# Designing a minibinder for a STAS domain protein

The target is a STAS domain-containing protein from Sphingomonadaceae, possibly a single domain of it: MPRGARHTVTGILHLAPRGFELHVDGGGVWALDIMSWRRVRKLVGQRVTVVGTRSGFDLLDVHEMGLRHRLS

The starting design is a helical minibinder of 75 residues: SREAKEAFLKGFRRIPHSNLPPSEQRAAFRELLARLGNPELEEELFRIFERFLGDPGFNMVDAQEAMDRVMDRYL

In silico complex, binder last:
């Protein structure tokens, strides 16, 4: 069972010096802790939806990430 | 082992988000390295961490990739 609040957020994926960040559509920034960093690096600059558990003030432990919602 | 590598890399990824000054980030990383028990590996990983702290163009993903390659040679 995940610890902390679960979040589903959408925004533009950035790679900053300290790591991946999600610049959220309504404003705000989440730092992302991602195990699959090789695959995720290829998504930088794209709009993605992230599912994760908050493990710090502005930090998400990422469980899922994909391009937009799975609408199709 | 593969599990030991993934645990180490997870520990590394959390240090940059700590908002600690660089000297304290180094200390935290040294604590993480001490768990490996291989001085030659620890020295190589520390040099990568030093580059990460000193060069904004060498980001956390670059550092993680370099550490992964180094650890694969020892594990």
């Amino acid at each position: 069972m995940p610890r902390g609040a679960r979040h589903t957020v959408t925004g533009i994926l950035h790679l900053a010096p300290r790591g991946f960040e999600l610049h959220v559509d309504g404003g705000g920034v989440w730092a992302l802790d991602i195990m699959s960093w090789r695959r995720v690096r290829k998504l930088v600059g794209q709009r993605v939806t992230v599912v994760g558990t908050r493990s710090g003030f502005d930090l998400l432990d990422v469980h899922e990430m994909g391009l937009r919602h799975r609408l199709s | 082992s593969r599990e030991a590598k993934e645990a180490f890399l997870k520990g590394f990824r959390r240090i940059p988000h700590s908002n600690l000054p660089p000297s304290e980030q180094r200390a935290a990383f040294r604590e993480l390295l001490a768990r490996l028990g291989n001085p030659e590996l620890e020295e190589e990983l520390f040099r990568i961490f030093e580059r990460f702290l000193g060069d904004p163009g060498f980001n956390m993903v670059d550092a993680q990739e370099a550490m992964d390659r180094v650890m694969d040679r020892y594990l």

Every structure and binding outcome discussed here is computed, and none is measured.

What does the site offer? Target Asp33 and Asp61 form an acidic patch, which Lys10, Arg13 and Arg14 meet from the binder's first helix. A target loop presents Pro17 and Arg18. Target Leu15, Phe20 and Trp37 make a hydrophobic surface for the binder's fourth helix, with target Arg38 and Arg41 adding positive charge nearby.

## 1. Gln64Asn

Problem: What is your verdict on Gln64Asn: a help, a hindrance, or neither for binding?

Solution: A predicted hindrance. Gln64, in the binder's fourth helix, rests against target Trp37. Asparagine keeps the amide but is one carbon shorter, so it may not reach the ring. This design cannot be placed reliably on the target, which leaves that explanation tentative.

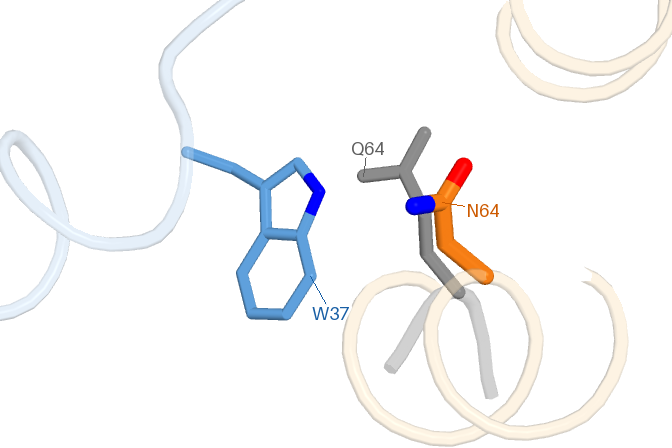
Gln64Asn beside target Trp37, with the old side chain in gray, the new one in orange and the target in blue. Here and below, any dashes link polar atoms that lie close in one sampled model; the text goes by what most predictions agree on, which may be fewer bonds.

## 2. Gln64Lys

Problem: Would Gln64Lys make the binder better?

Solution: Probably not; predicted binding looks far worse. Glutamine's contact with target Trp37 gives way to an uncertain binding arrangement. Lysine has ample length, so its charge may be the difficulty.

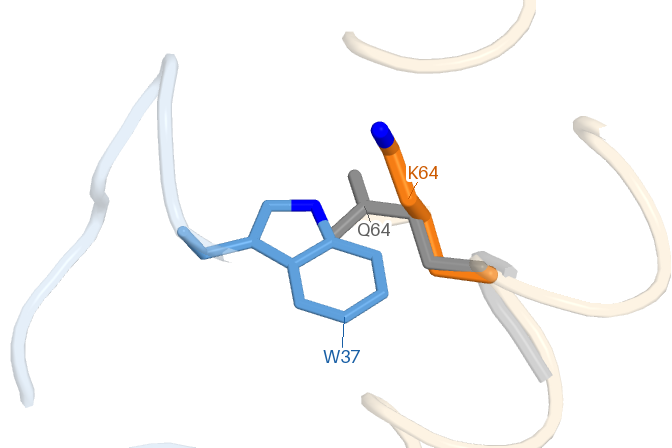
Gln64Lys beside target Trp37.

## 3. Gln64Asp

Problem: The Gln64Asp design and the best design so far bind about equally. True or false?

Solution: False; it is predicted to bind far worse. Again, no dependable complex emerges. Aspartate is both short and charged, plausibly a poor substitute for glutamine against target Trp37. We keep the starting design.

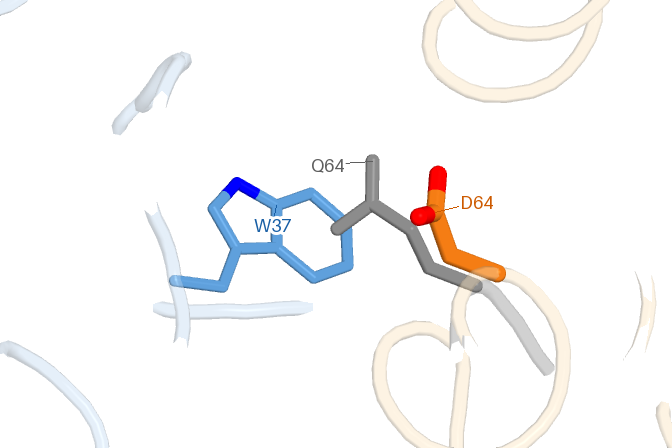
Gln64Asp beside target Trp37.

## 4. Pro16Ala

Problem: Is Pro16Ala an improvement over the best design so far?

Solution: Yes, a predicted improvement, and we carry it forward. Pro16, in the binder's first helix, lies against target Arg18. With alanine there, the backbones of both Ala16 and binder Ile15 hydrogen-bond to that arginine. Removing proline's ring may let the backbone turn its carbonyls toward the positive charge.

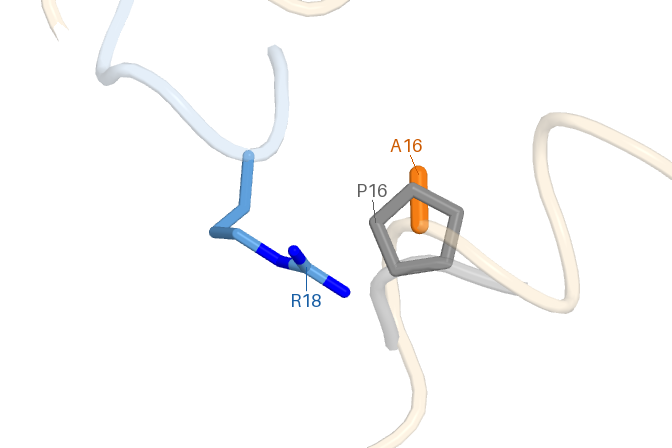
Pro16Ala beside target Arg18.

## 5. Lys5Ala

Problem: Does Lys5Ala help binding, hinder it, or do neither?

Solution: Neither, really, in the prediction. Position 5 lies early in the binder's first helix and makes no lasting target contact as lysine or as alanine. Lys5 stays.

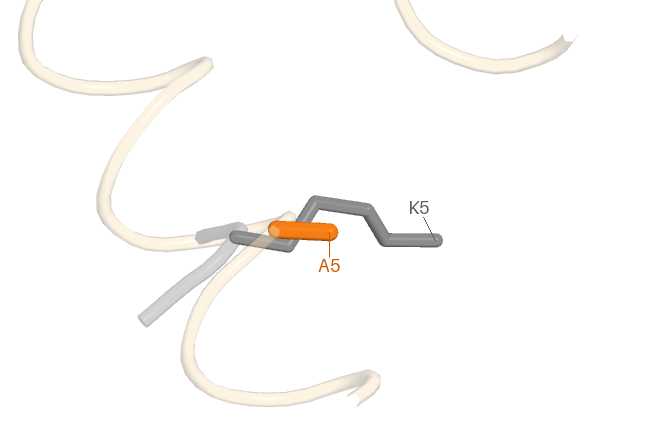
Lys5Ala, with no target residue near enough to show.

## 6. Ile15Asp

Problem: Would Ile15Asp give us a better binder?

Solution: Probably not; the modelled binding is worse. Ile15, in the binder's first helix, has a backbone hydrogen bond to target Arg18, whereas Asp15 holds no consistent contact. Binder Gln25 also loses its hydrogen bond to Arg18, and binder Val61 leaves target Trp37, although binder Leu9 reaches that ring. These scattered effects suggest that replacing a hydrophobic side chain with a charged one shifts the helices. We keep Ile15.

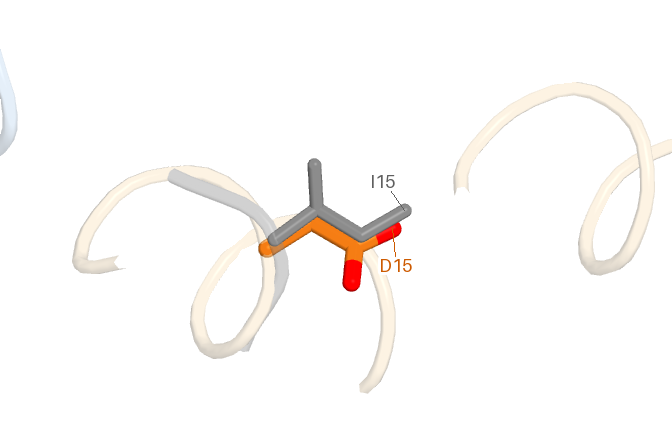
Ile15Asp, with no target residue close enough to draw.

## 7. Gln25Trp

Problem: Gln25Trp leaves binding about equal to that of the best design so far. True or false?

Solution: True, as computed. In the binder's second helix, Gln25 hydrogen-bonds to target Arg18, while tryptophan leans against it instead. Arg18 gains a bond to the backbone of binder Ser18 but loses binder Ile15 and Phe52, and binder Lys10 loses its salt bridge to target Asp61. Binder Leu9 meets target Trp37. Gains and losses may cancel, and the change is not kept.

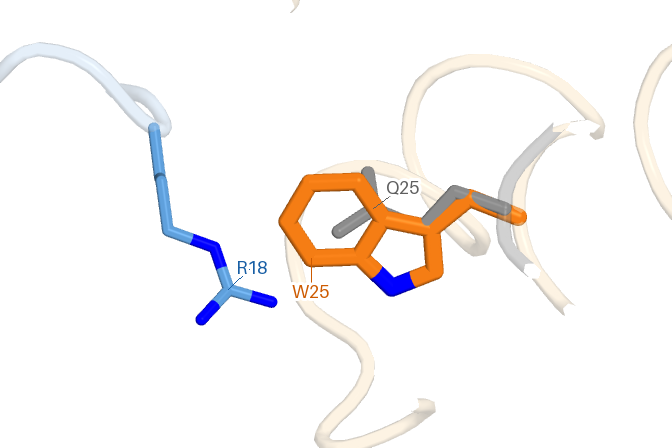
Gln25Trp beside target Arg18.

## 8. Val61Ile

Problem: Does Val61Ile improve on the best design so far?

Solution: No, it is a predicted step backward. Val61, in the binder's fourth helix, nestles among target Leu15, Phe20, Trp37 and Arg41. Isoleucine keeps the hydrophobic partners but loses Arg41. The space may be too snug for an extra carbon, and valine stays.

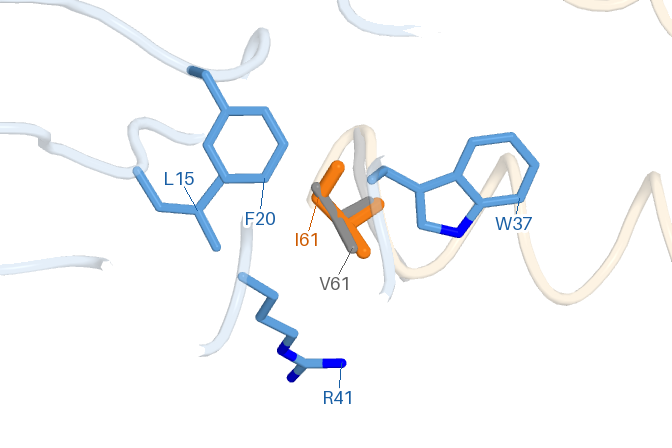
Val61Ile among target Leu15, Phe20, Trp37 and Arg41.

## 9. Gln25Glu

Problem: How would you judge Gln25Glu: a help, a hindrance, or neither?

Solution: A predicted help, and it joins Pro16Ala in the best design so far. The hydrogen bond to target Arg18 becomes a salt bridge, as glutamate adds a complementary charge in nearly the same shape. That probably outweighs the lost contacts of binder Arg14, Ile15 and Glu65 with target Ser55, Arg18 and Trp37, respectively. Binder Leu9 also reaches Trp37, but it does so in designs 6 and 7 without an overall gain.

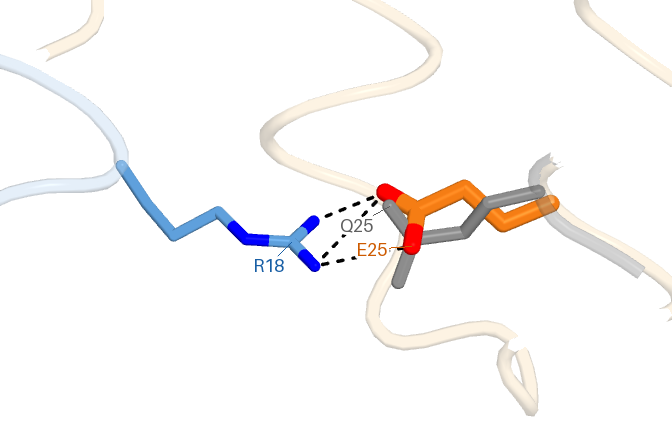
Gln25Glu beside target Arg18.

## 10. Pro56Ala

Problem: Would the binder be better with Pro56Ala?

Solution: Probably not; predicted binding looks unchanged. This binder loop position only grazes target Pro17 with either side chain, so little seems to be at stake. Pro56 remains.

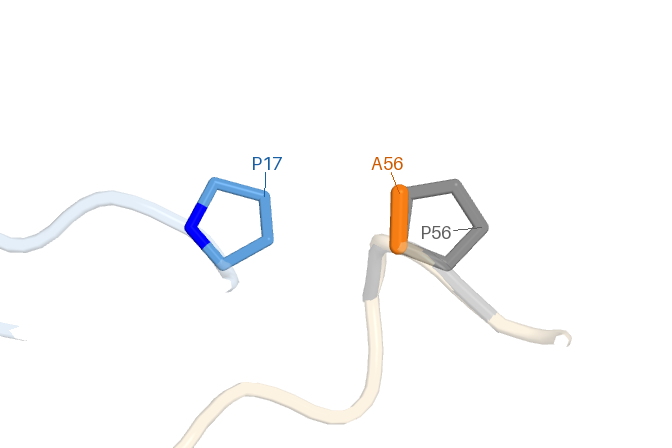
Pro56Ala near target Pro17.

## 11. Met60Ser

Problem: The Met60Ser design binds about as well as the best design so far. True or false?

Solution: False; it is expected to bind better, and we keep the change. At the start of the binder's fourth helix, both residues make a backbone-to-backbone hydrogen bond with target Pro17 and touch target Arg18. Serine gives up contact with target Gly19, while binder Glu65 returns to target Trp37. A smaller side chain may let the helix settle more comfortably, though the contacts do not fully explain the gain.

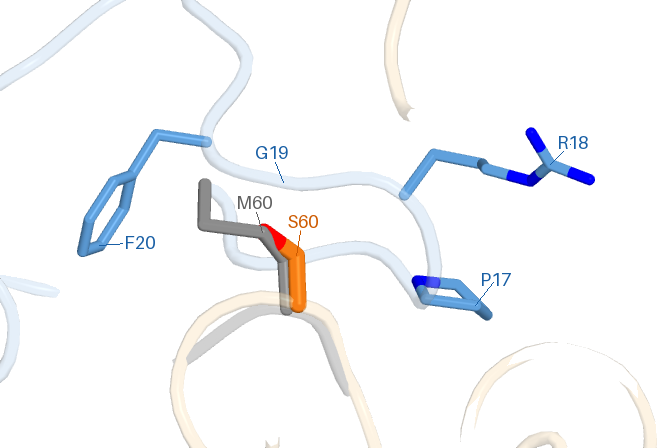
Met60Ser beside target Pro17, Arg18, Gly19 and Phe20.

## 12. Gln64Met

Problem: Is Gln64Met an advance on the best design so far?

Solution: No, it is predicted to be on par. Methionine lies against target Trp37 just as glutamine does. Elsewhere, binder Ser60 gains a hydrogen bond to the backbone of target Gly19, and binder Lys10 loses its salt bridge with target Asp61. Together with designs 1 to 3, this suggests that position 64 needs reach and neutrality more than an amide. Gln64 stays.

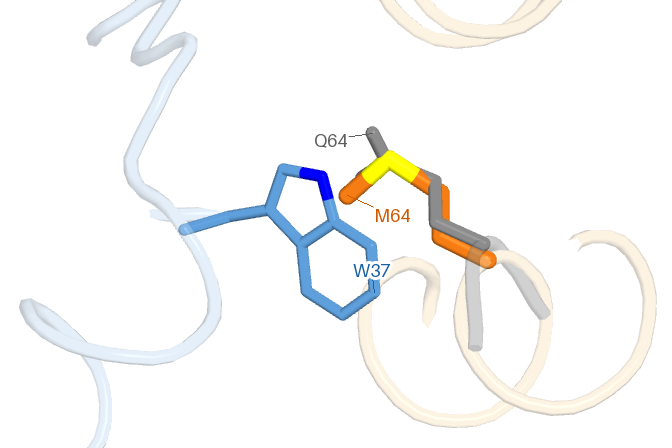
Gln64Met beside target Trp37.

## 13. Val61His

Problem: What do you make of Val61His: help, hindrance, or neither?

Solution: A large predicted hindrance. Valine fits among target Leu15, Phe20, Trp37 and Arg41, but the histidine design has no trustworthy placement. Its bulkier, more polar ring probably suits this space even less than isoleucine does. We keep Val61.

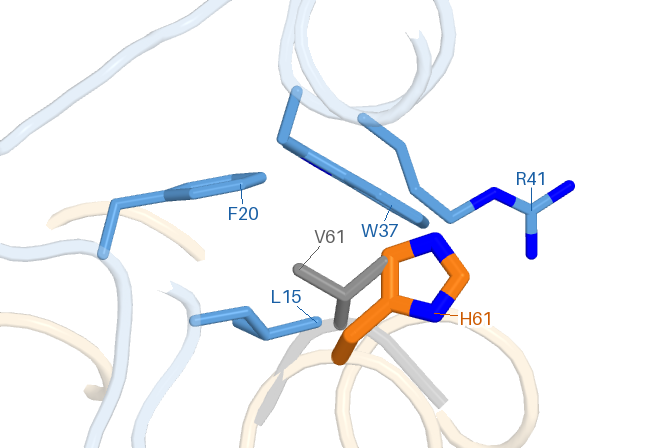
Val61His among target Leu15, Phe20, Trp37 and Arg41.

## 14. Asn19Arg

Problem: Would Asn19Arg improve the binder?

Solution: Probably not; computed binding is about the same. Asn19, in a binder loop, has no persistent partner on the target, while the longer arginine reaches target Phe57. A new contact need not bring a net benefit, and this change is left behind.

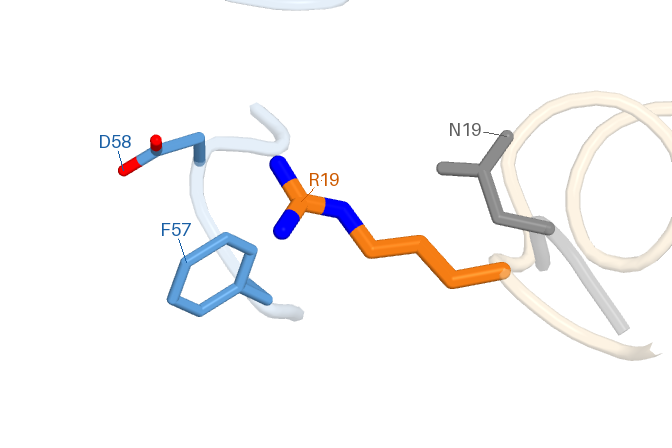
Asn19Arg near target Phe57 and Asp58.

## 15. Met71Leu

Problem: The Met71Leu design roughly matches the best design so far. True or false?

Solution: True; they are predicted to bind about equally. Neither side chain keeps up a target contact from this position late in the binder's fourth helix. Met71 stays.

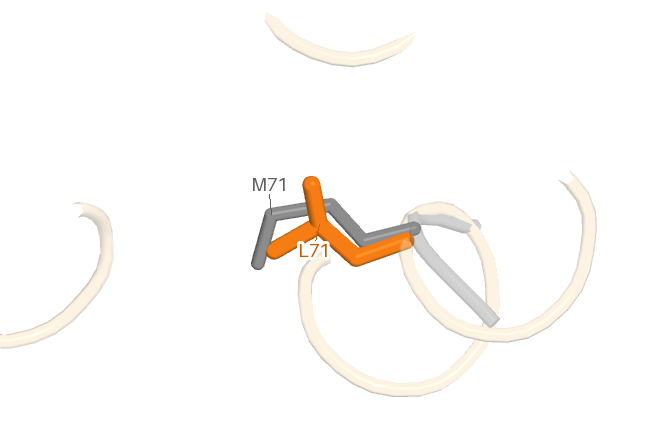
Met71Leu, with no target residue near enough to appear.

## 16. Asn59Ser

Problem: Is Asn59Ser an improvement over the best design so far?

Solution: No, the prediction is a step backward. Asn59, in the loop before the binder's fourth helix, touches target Leu15 and Pro17, whereas the shorter serine reaches only Pro17. Binder Ser60 gains a hydrogen bond to the backbone of target Gly19, apparently too little to compensate. We keep Asn59.

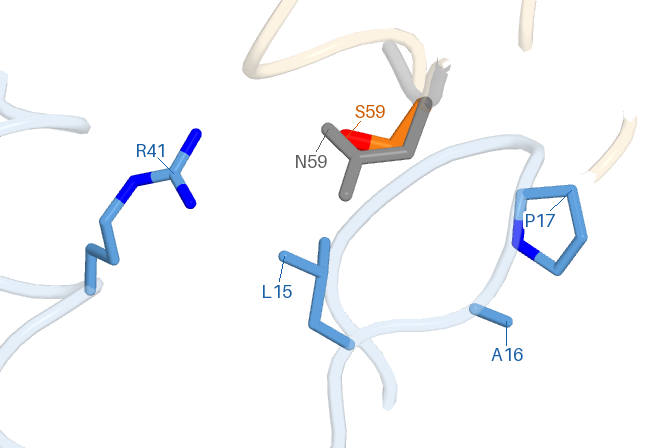
Asn59Ser near target Leu15, Ala16, Pro17 and Arg41.

## What this target wants from a binder

The best design overall carries Pro16Ala, Gln25Glu and Met60Ser: SREAKEAFLKGFRRIAHSNLPPSEERAAFRELLARLGNPELEEELFRIFERFLGDPGFNSVDAQEAMDRVMDRYL

It is predicted to bind far better than the starting design, and its interface is modelled with confidence.

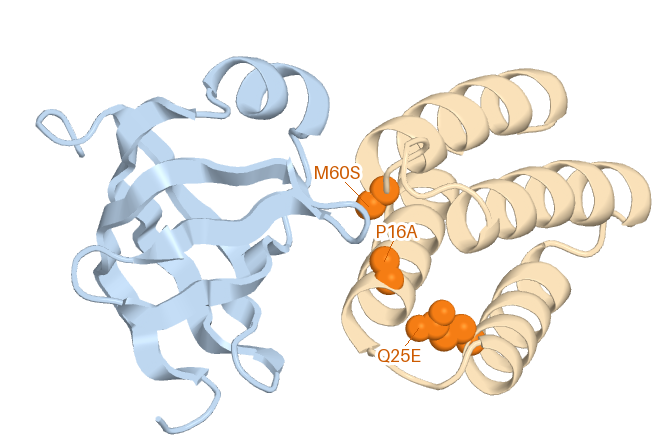
The final complex, with the target in pale blue, the binder in pale orange and the side chains that differ from the start as orange spheres.

Around target Pro17 and Arg18, the predictions favor backbone hydrogen bonds and a complementary charge. The small binder residues Ala16 and Ser60 supply the bonds, Glu25 supplies the charge, and Phe52 rests against the arginine.

On the hydrophobic surface, they favor a close fit: valine at binder position 61, asparagine at 59 to reach target Leu15, and a fairly long, neutral side chain at 64, glutamine or methionine, against target Trp37.

Salt bridges surround these contacts in the final model, although no design here changes their other members directly. Binder Lys10, Arg13 and Arg14 meet the acidic patch, binder Asp62 and Glu65 pair with target Arg41, and binder Asp68 pairs with target Arg38.

What should we avoid in the binder? The predictions argue against extra bulk at 61, a short or charged side chain at 64, serine at 59 and aspartate at 15. The changes tried at positions 5, 19, 56 and 71 make little predicted difference.